Designing a minibinder against an Imm8 family immunity protein

A tryptophan on a short helix marks one end of the site studied here, on an Imm8 family immunity protein from Roseovarius sp. From there the site runs across several strands to acidic loops. The starting binder was a helical miniprotein of 90 residues. All structures and binding outcomes described here were computed, and none was measured.

Target sequence: MLDPEVKSIDWVDAFPPNDGTPAMLAMTASIGERGNDAADNFQLIVCNPAWIATQVPNCSGLWPRGMLIVETITPGHVQKTLEALVYQFRRSHSWPAFTERLSRYLLWEYEDFNLPMGEPVVP

Starting binder: SKFKKLLKVLKKIFIKFFKVDEKEFEKLGLEKYSDENFEEFIKKVIKAIKKLKKKKKKIPLRAFNFFLRYASLLGYKLSPETLEEIKKLR

Predicted structure:
């Protein structure tokens, strides 16, 4: 049974003022087993609805994979939300199963490295 | 500035995802670039990634796709020539 945890979160931007201004930040999270120093890296864009509203009119659409949309972007709220996601999948039967589920929301560093040999994509 | 944000994301990718030590990353001299020479900056990055591919069997190029998406979301554009160079990194 896995015991995954968020080891660290690296923010590359200053946090926006809490005034409703459109904001979009990049982050990297290190996630691994509790009690083990090894961790996998994941990437995520964090943005608010105001920023989304600036983007969608200027494109045919925005596929939000790898995005977390929150009203107010704060370190504590984002960390708690990420920890809840990690906790939600803690009962995965293996680390690959856990990372596969996380990859639905986060951008895992080894995505596509561990895909089994499958049939070609045919329309 | 948005270029400084972009450079911070790239540095994180090279160190954490590509396993390049910080001194090796800083030798690339990427801090001299700006919005005004963004195409030259990207071509330098592509060259660095090509060198890494020759030295290492696998690097997680997906992290570079994230970087490119982040750049696009910040408003950067690339010429069709440069986009073709990126496609050849596979």

The binder met the target with its first and fourth helices and the loop before the fourth. Each round changed two binder residues and was compared with the parent sequence, the best design up to that point.

Round 1. Lys5 went to Arg in the first helix and Asn65 to Gln in the fourth, and the modelled interaction got stronger. Lys5 had only rested against target Asp13. Arg5 formed a salt bridge with it and hydrogen-bonded to the backbone of target Met24. Position 65 had no lasting contact either way, so the arginine, with its several hydrogen-bond donors, was the likelier cause. Both changes were kept.

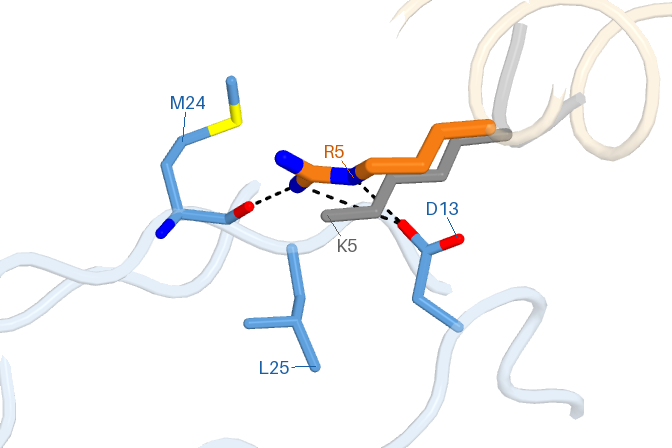
Lys5 to Arg beside target Asp13 and Met24, with the old side chain gray, the new one orange and target residues blue. Only one of the repeated predictions is pictured each time, with dashes for its possible hydrogen bonds; the discussion ignores those that don't recur across predictions.

Round 2. With Ile59 to Tyr in the loop and Leu73 to Met in the fourth helix, the binder was predicted to bind more weakly. Met73 met the same hydrophobic patch as leucine: target Met24, Ile45, Trp51 and Met67. Tyr59 gave up a faint contact with target Phe113, and binder Lys58 lost its hydrogen bond to that residue's backbone, suggesting a disturbed loop. Neither change was kept.

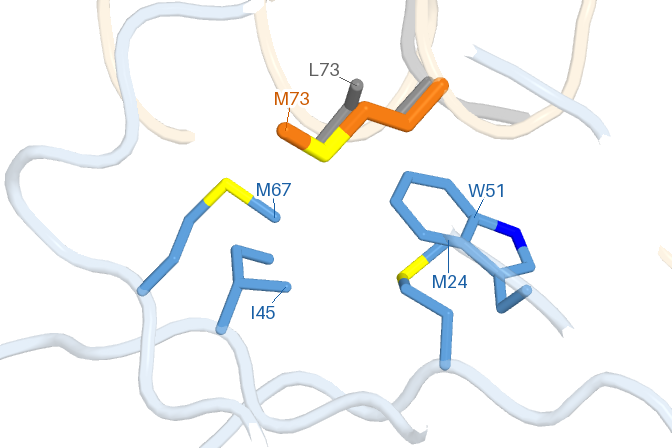
Leu73 to Met among target Met24, Ile45, Trp51 and Met67.

Round 3. Lys8 to Leu in the first helix, with Lys19 to Arg in the following loop, weakened the modelled interaction. Leu8 lay against target Val12 as lysine had, and Arg19 traded a glancing contact with target Asn41 for a salt bridge to target Glu109. These contacts did not explain the decline. The parent sequence stayed.

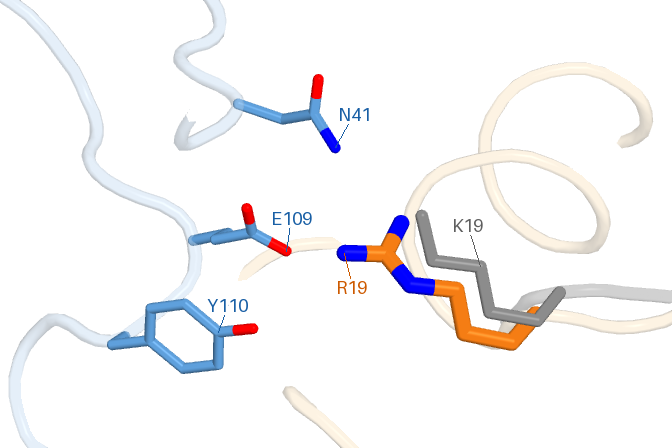
Lys19 to Arg near target Asn41 and Glu109.

Round 4. Val9 to Leu in the first helix and Leu73 to Phe gave a design predicted to bind more tightly. Leu9 stayed on target Val12. Phe73 kept the leucine's partners and also reached target Leu62, so the broad ring probably covered the patch around Trp51 better, although Leu9 may have contributed. Both changes entered the parent sequence.

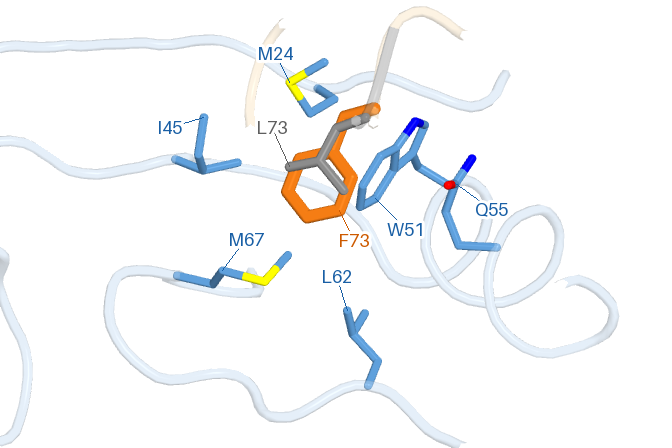
Leu73 to Phe among target Met24, Ile45, Trp51, Leu62 and Met67.

Round 5. After Pro60 to Phe in the loop and Arg62 to Lys in the fourth helix, the binder was less likely to bind, by the model. Pro60 had leaned on target Phe113, but Phe60 found no stable partner. Lys62 preserved the salt bridge to target Glu111 and touched Phe113 itself. Losing the proline's fit or rigidity was a plausible cause, and the pair was dropped.

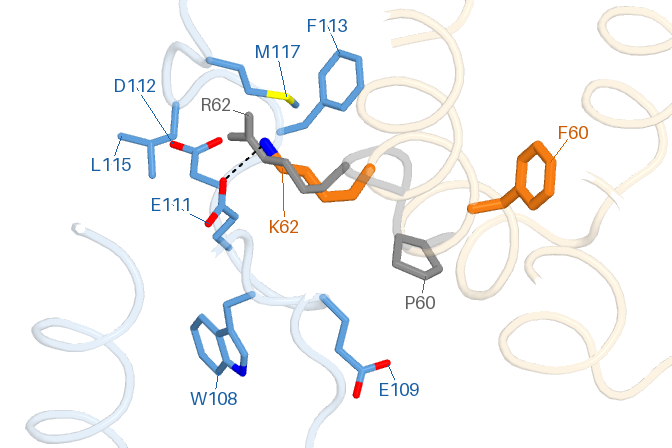
Arg62 to Lys and Pro60 to Phe near target Glu111 and Phe113.

Round 6. Arg5 to Lys and Phe73 to Ala made the modelled interaction much weaker. Lys5 lost the arginine's salt bridge and backbone hydrogen bond, while Ala73 reached only target Trp51, leaving most of the hydrophobic patch uncovered. Either loss could have mattered, and neither change was retained.

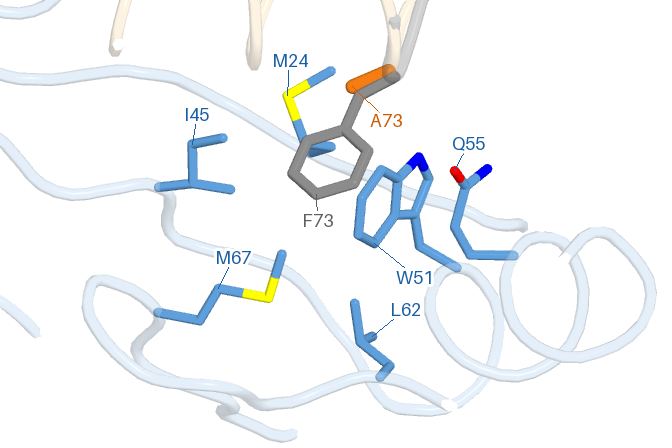
Phe73 to Ala near target Met24, Ile45, Trp51 and Met67.

Round 7. Phe66 went to Val and Leu74 to Gln, both in the fourth helix, and predicted binding was far weaker. Phe66 had lain across target Ala26, Gln43, Leu44, Ile45 and Leu107, of which valine reached only Gln43 and Leu107. Polar Gln74 hardly met target Met24, where leucine had packed. Both changes thinned the nonpolar contact and were discarded.

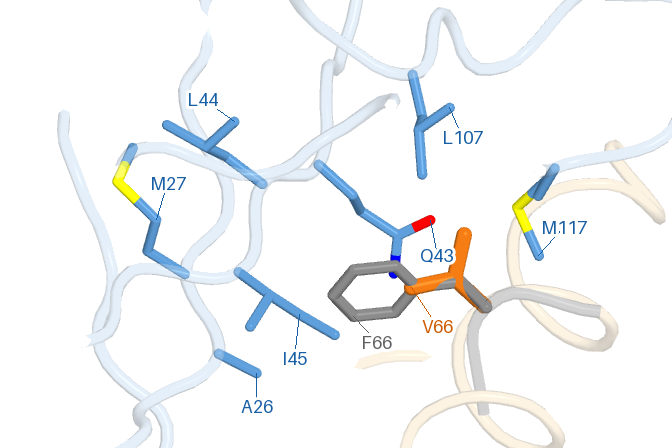
Phe66 to Val near target Ala26, Gln43, Ile45 and Leu107.

Round 8. Leu9 to Phe, paired with Leu74 to Gln, left the binder much less likely to bind, by the model. Phe9 added target Ala26 to its contact with Val12, but binder Lys8 came off Val12 and Gln74 again only grazed target Met24. Two large declines with Gln74 cast suspicion on it, without clearing the bulkier Phe9. The parent sequence was unchanged.

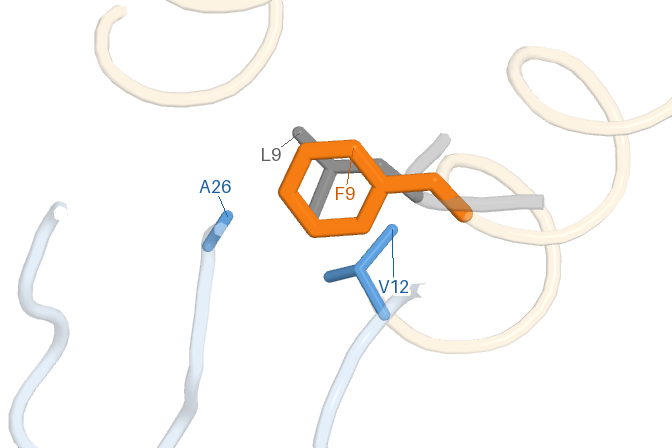
Leu9 to Phe beside target Val12 and Ala26.

Round 9. Gln65 to Glu and Arg69 to Gln, both in the fourth helix, strengthened the modelled interaction. Arg69 had hydrogen-bonded to the backbone of target Trp63 and Arg65 and touched Met67, whereas Gln69 had no lasting partner. Glu65 sat near the like charge of target Asp112. The contacts did not account for the gain, though less positive charge near target Arg65 may have helped. Both changes were carried forward.

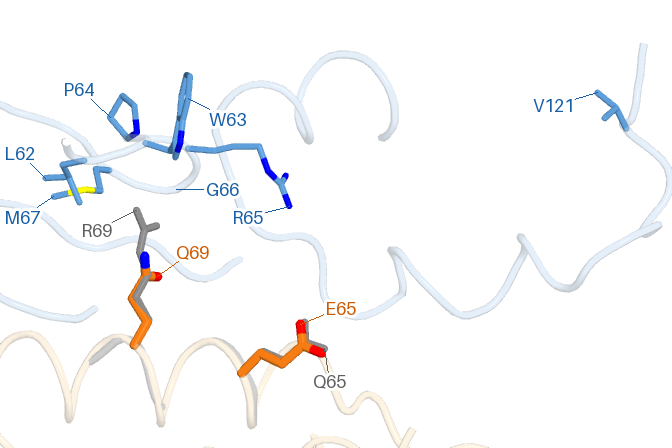
Arg69 to Gln and Gln65 to Glu near target Trp63, Arg65 and Met67.

Round 10. With Ile59 to Lys and Phe66 to Leu, the design was predicted to bind far more weakly. It could not be placed reliably on the target, so its contacts could not be read. Ile59 had only brushed target Phe113, making the loss of the extensively packed Phe66 ring the likelier cause. Both changes were dropped.

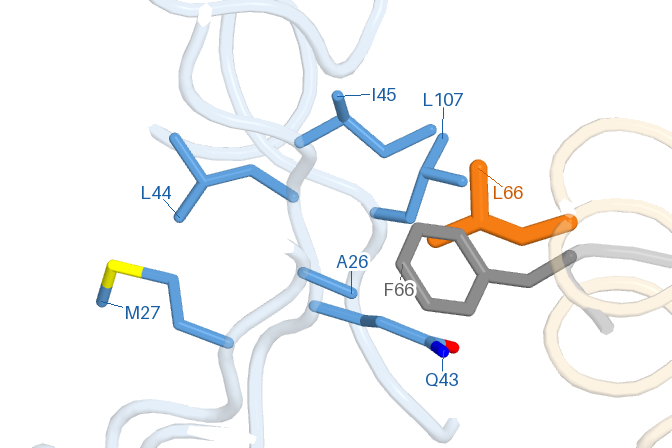
Phe66 to Leu near target Ala26, Gln43, Ile45 and Leu107.

Round 11. Phe17 to Trp in the first helix and Tyr70 to His in the fourth sharply weakened the modelled interaction. No dependable binding arrangement emerged. In the parent sequence, Phe17 lay against target Thr28, Asn41, Gln43 and Glu109, while Tyr70 covered target Met24 and Ala26 and hydrogen-bonded to Asp13. Tryptophan may have been too bulky, or histidine too polar. Neither was kept.

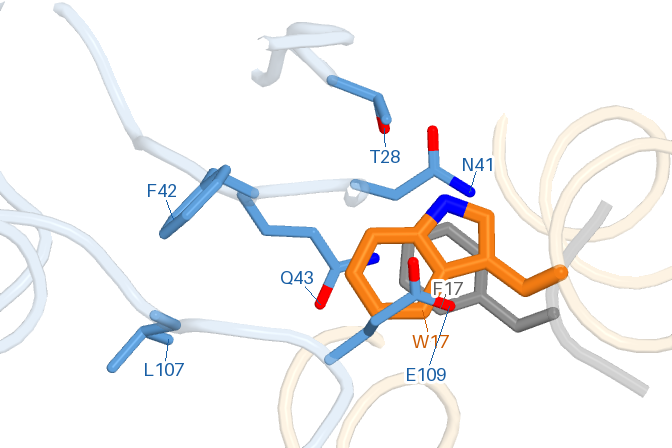
Phe17 to Trp near target Thr28, Asn41, Gln43 and Glu109.

Round 12. Ile13 to Gly in the first helix and Phe66 to Arg made binding much less likely, by the model. The binder shifted on the target. Arg66 hydrogen-bonded to the backbone of target Gly66 but no longer met Ala26 or Leu44, and it brought charge onto a largely nonpolar surface. Gly13 lost a light contact with target Gln43 and may have loosened the helix. The pair was discarded.

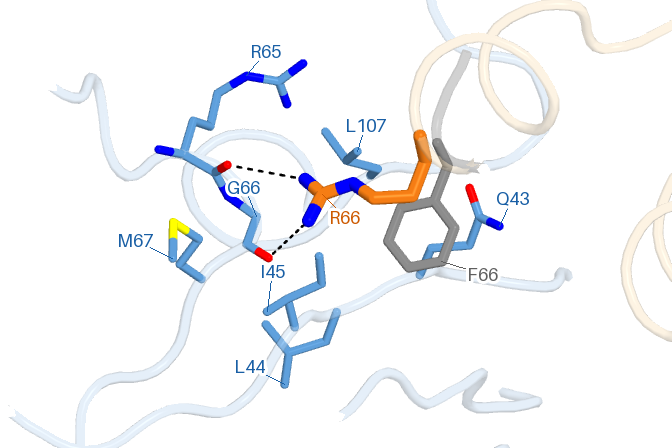
Phe66 to Arg near target Gln43, Ile45, Gly66 and Leu107.

Round 13. Pro60 became Ala and Phe73 became Ile, and the modelled interaction got far weaker. The binder again moved, with Ala60 meeting target Glu109 instead of Phe113. Ile73 touched only target Trp51, and binder Leu74 left target Met24. The short, branched isoleucine seemed to lack the reach of leucine, methionine or phenylalanine. The parent sequence stayed.

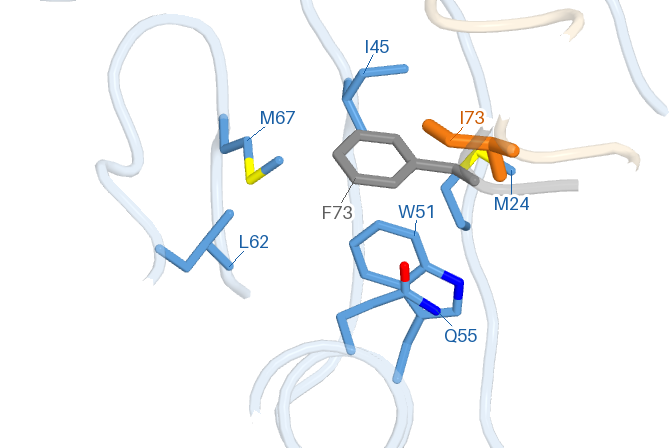
Phe73 to Ile near target Met24, Ile45, Trp51 and Met67.

Round 14. Lys8 to Glu, together with Phe66 to Leu, was predicted to weaken binding greatly. As in round 10, the design had no reliable placement. The change common to both rounds removed the ring lying across the target's strands, which pointed to Leu66 as a poor substitute. Neither change was retained.

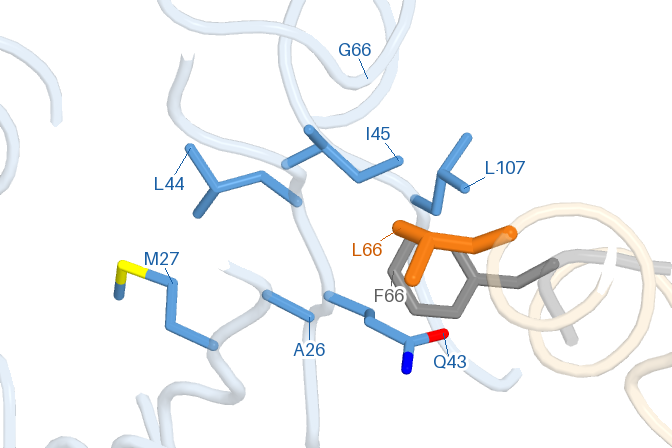
Phe66 to Leu beside target Ala26, Gln43, Leu44 and Ile45.

Round 15. Lys8 to Glu and Ile13 to Thr left predicted binding about the same. Glu8 still rested on target Val12, and Thr13 lost only the faint contact with target Gln43. Because Glu8 was tolerated here, Leu66 became the more probable cause of the decline in round 14. The parent sequence was retained.

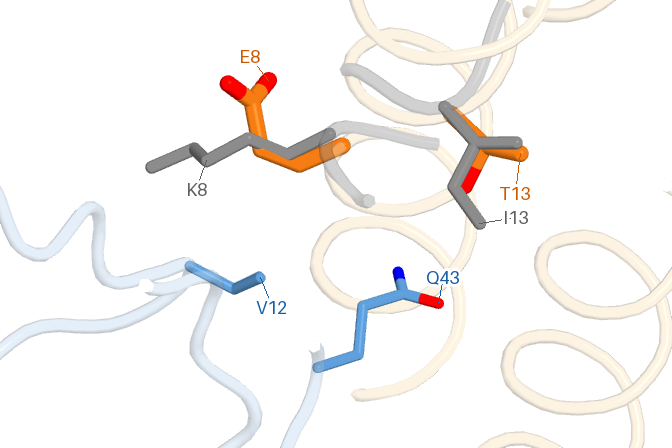
Lys8 to Glu and Ile13 to Thr near target Val12 and Gln43.

Round 16. With Lys12 to Leu in the first helix and Tyr70 to Phe, the modelled interaction hardly changed. Leu12 lost the salt bridge to target Asp10, but binder Lys16 took it over. Phe70 gave up the hydrogen bond to target Asp13 and still covered Met24 and Ala26, suggesting that the ring mattered more than its hydroxyl. The changes were not adopted.

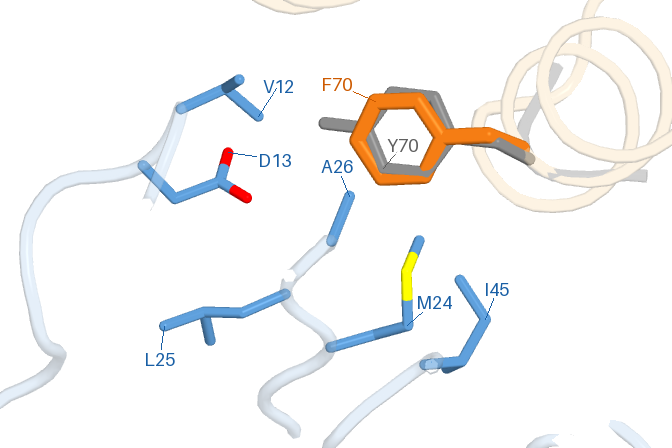
Tyr70 to Phe near target Asp13, Met24 and Ala26.

Round 17. Phe17 to Tyr and Lys58 to Ser in the loop produced a design predicted to bind much more weakly. Tyr17 kept the phenylalanine's partners, but Ser58 lost both the packing and the backbone hydrogen bond with target Phe113. That was the visible loss, although position 17 might also have lacked room for anything larger than phenylalanine. Both were dropped.

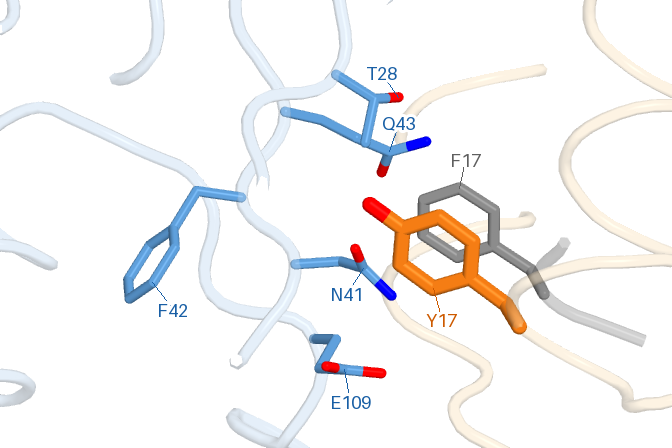
Phe17 to Tyr near target Thr28, Asn41, Gln43 and Glu109.

Round 18. After Ala63 to Ile in the fourth helix and Phe73 to Ile, binding was far less likely, by the model. The binder's position was too uncertain to give contacts. Ile73 had covered its patch poorly in round 13, and added bulk at position 63, where alanine just grazed target Gln43, may have caused crowding. Neither change was kept.

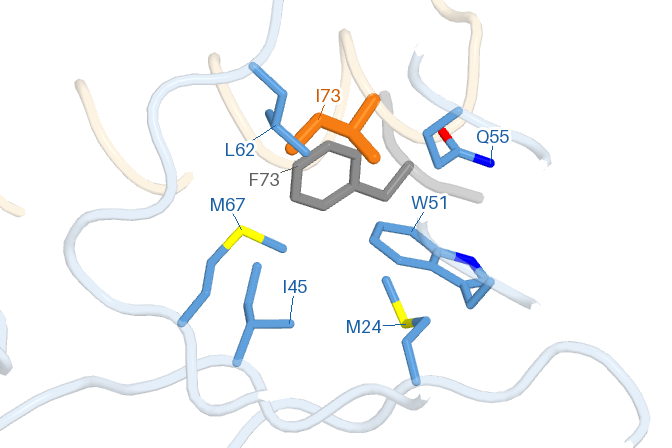
Phe73 to Ile beside target Ile45, Trp51, Leu62 and Met67.

Round 19. Lys8 to Tyr and Lys58 to Arg made the modelled interaction weaker. Tyr8 hydrogen-bonded to target Asp10, but binder Lys12 lost its salt bridge there. Arg58 touched target Phe113 without the backbone hydrogen bond, and binder Arg5 lost its bond to the target Met24 backbone. The new contact apparently did not offset these losses, and the parent sequence stayed.

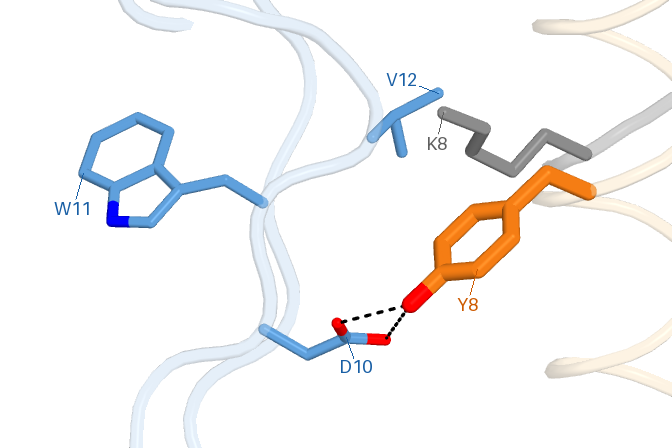
Lys8 to Tyr near target Asp10 and Val12.

The best design was the one from round 9. It differed from the start by Lys5 to Arg, Val9 to Leu, Asn65 to Glu, Arg69 to Gln and Leu73 to Phe. It was predicted to bind far more tightly than the start, and its interface was modelled with confidence.

Final binder: SKFKRLLKLLKKIFIKFFKVDEKEFEKLGLEKYSDENFEEFIKKVIKAIKKLKKKKKKIPLRAFEFFLQYASFLGYKLSPETLEEIKKLR

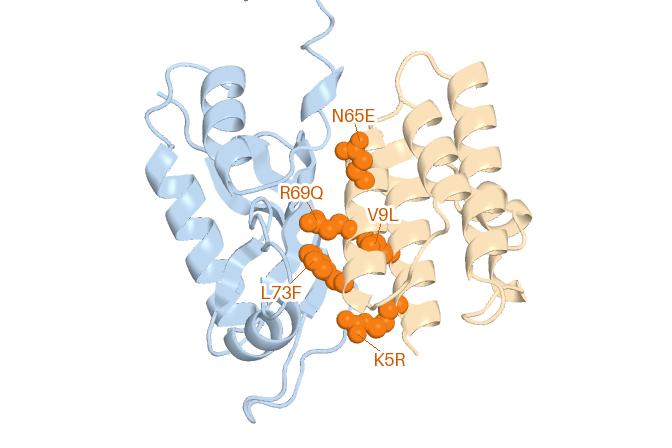
The final complex, with the target pale blue, the binder pale orange and the side chains that differ from the start as orange spheres.

For this target, the predictions favored a nonpolar, aromatic face on the binder's fourth helix: Phe66 across the strands, Phe73 on the patch around target Trp51, and Tyr or Phe at 70 with Leu74 over target Met24. On the first helix they favored Phe17 against target Thr28 and Gln43, Leu9 on target Val12, Arg5 at target Asp13 and a lysine within reach of target Asp10. Binder Lys58 and Pro60 suited target Phe113, a basic residue at 62 paired with target Glu111, and Glu65 with Gln69 was preferred to Gln65 with Arg69.

Since changes came in pairs, these single-position preferences remain inferences. The predictions argued against smaller or charged residues at 66, alanine or isoleucine at 73, glutamine at 74, larger rings at 17, and disturbing the loop from 58 to 60.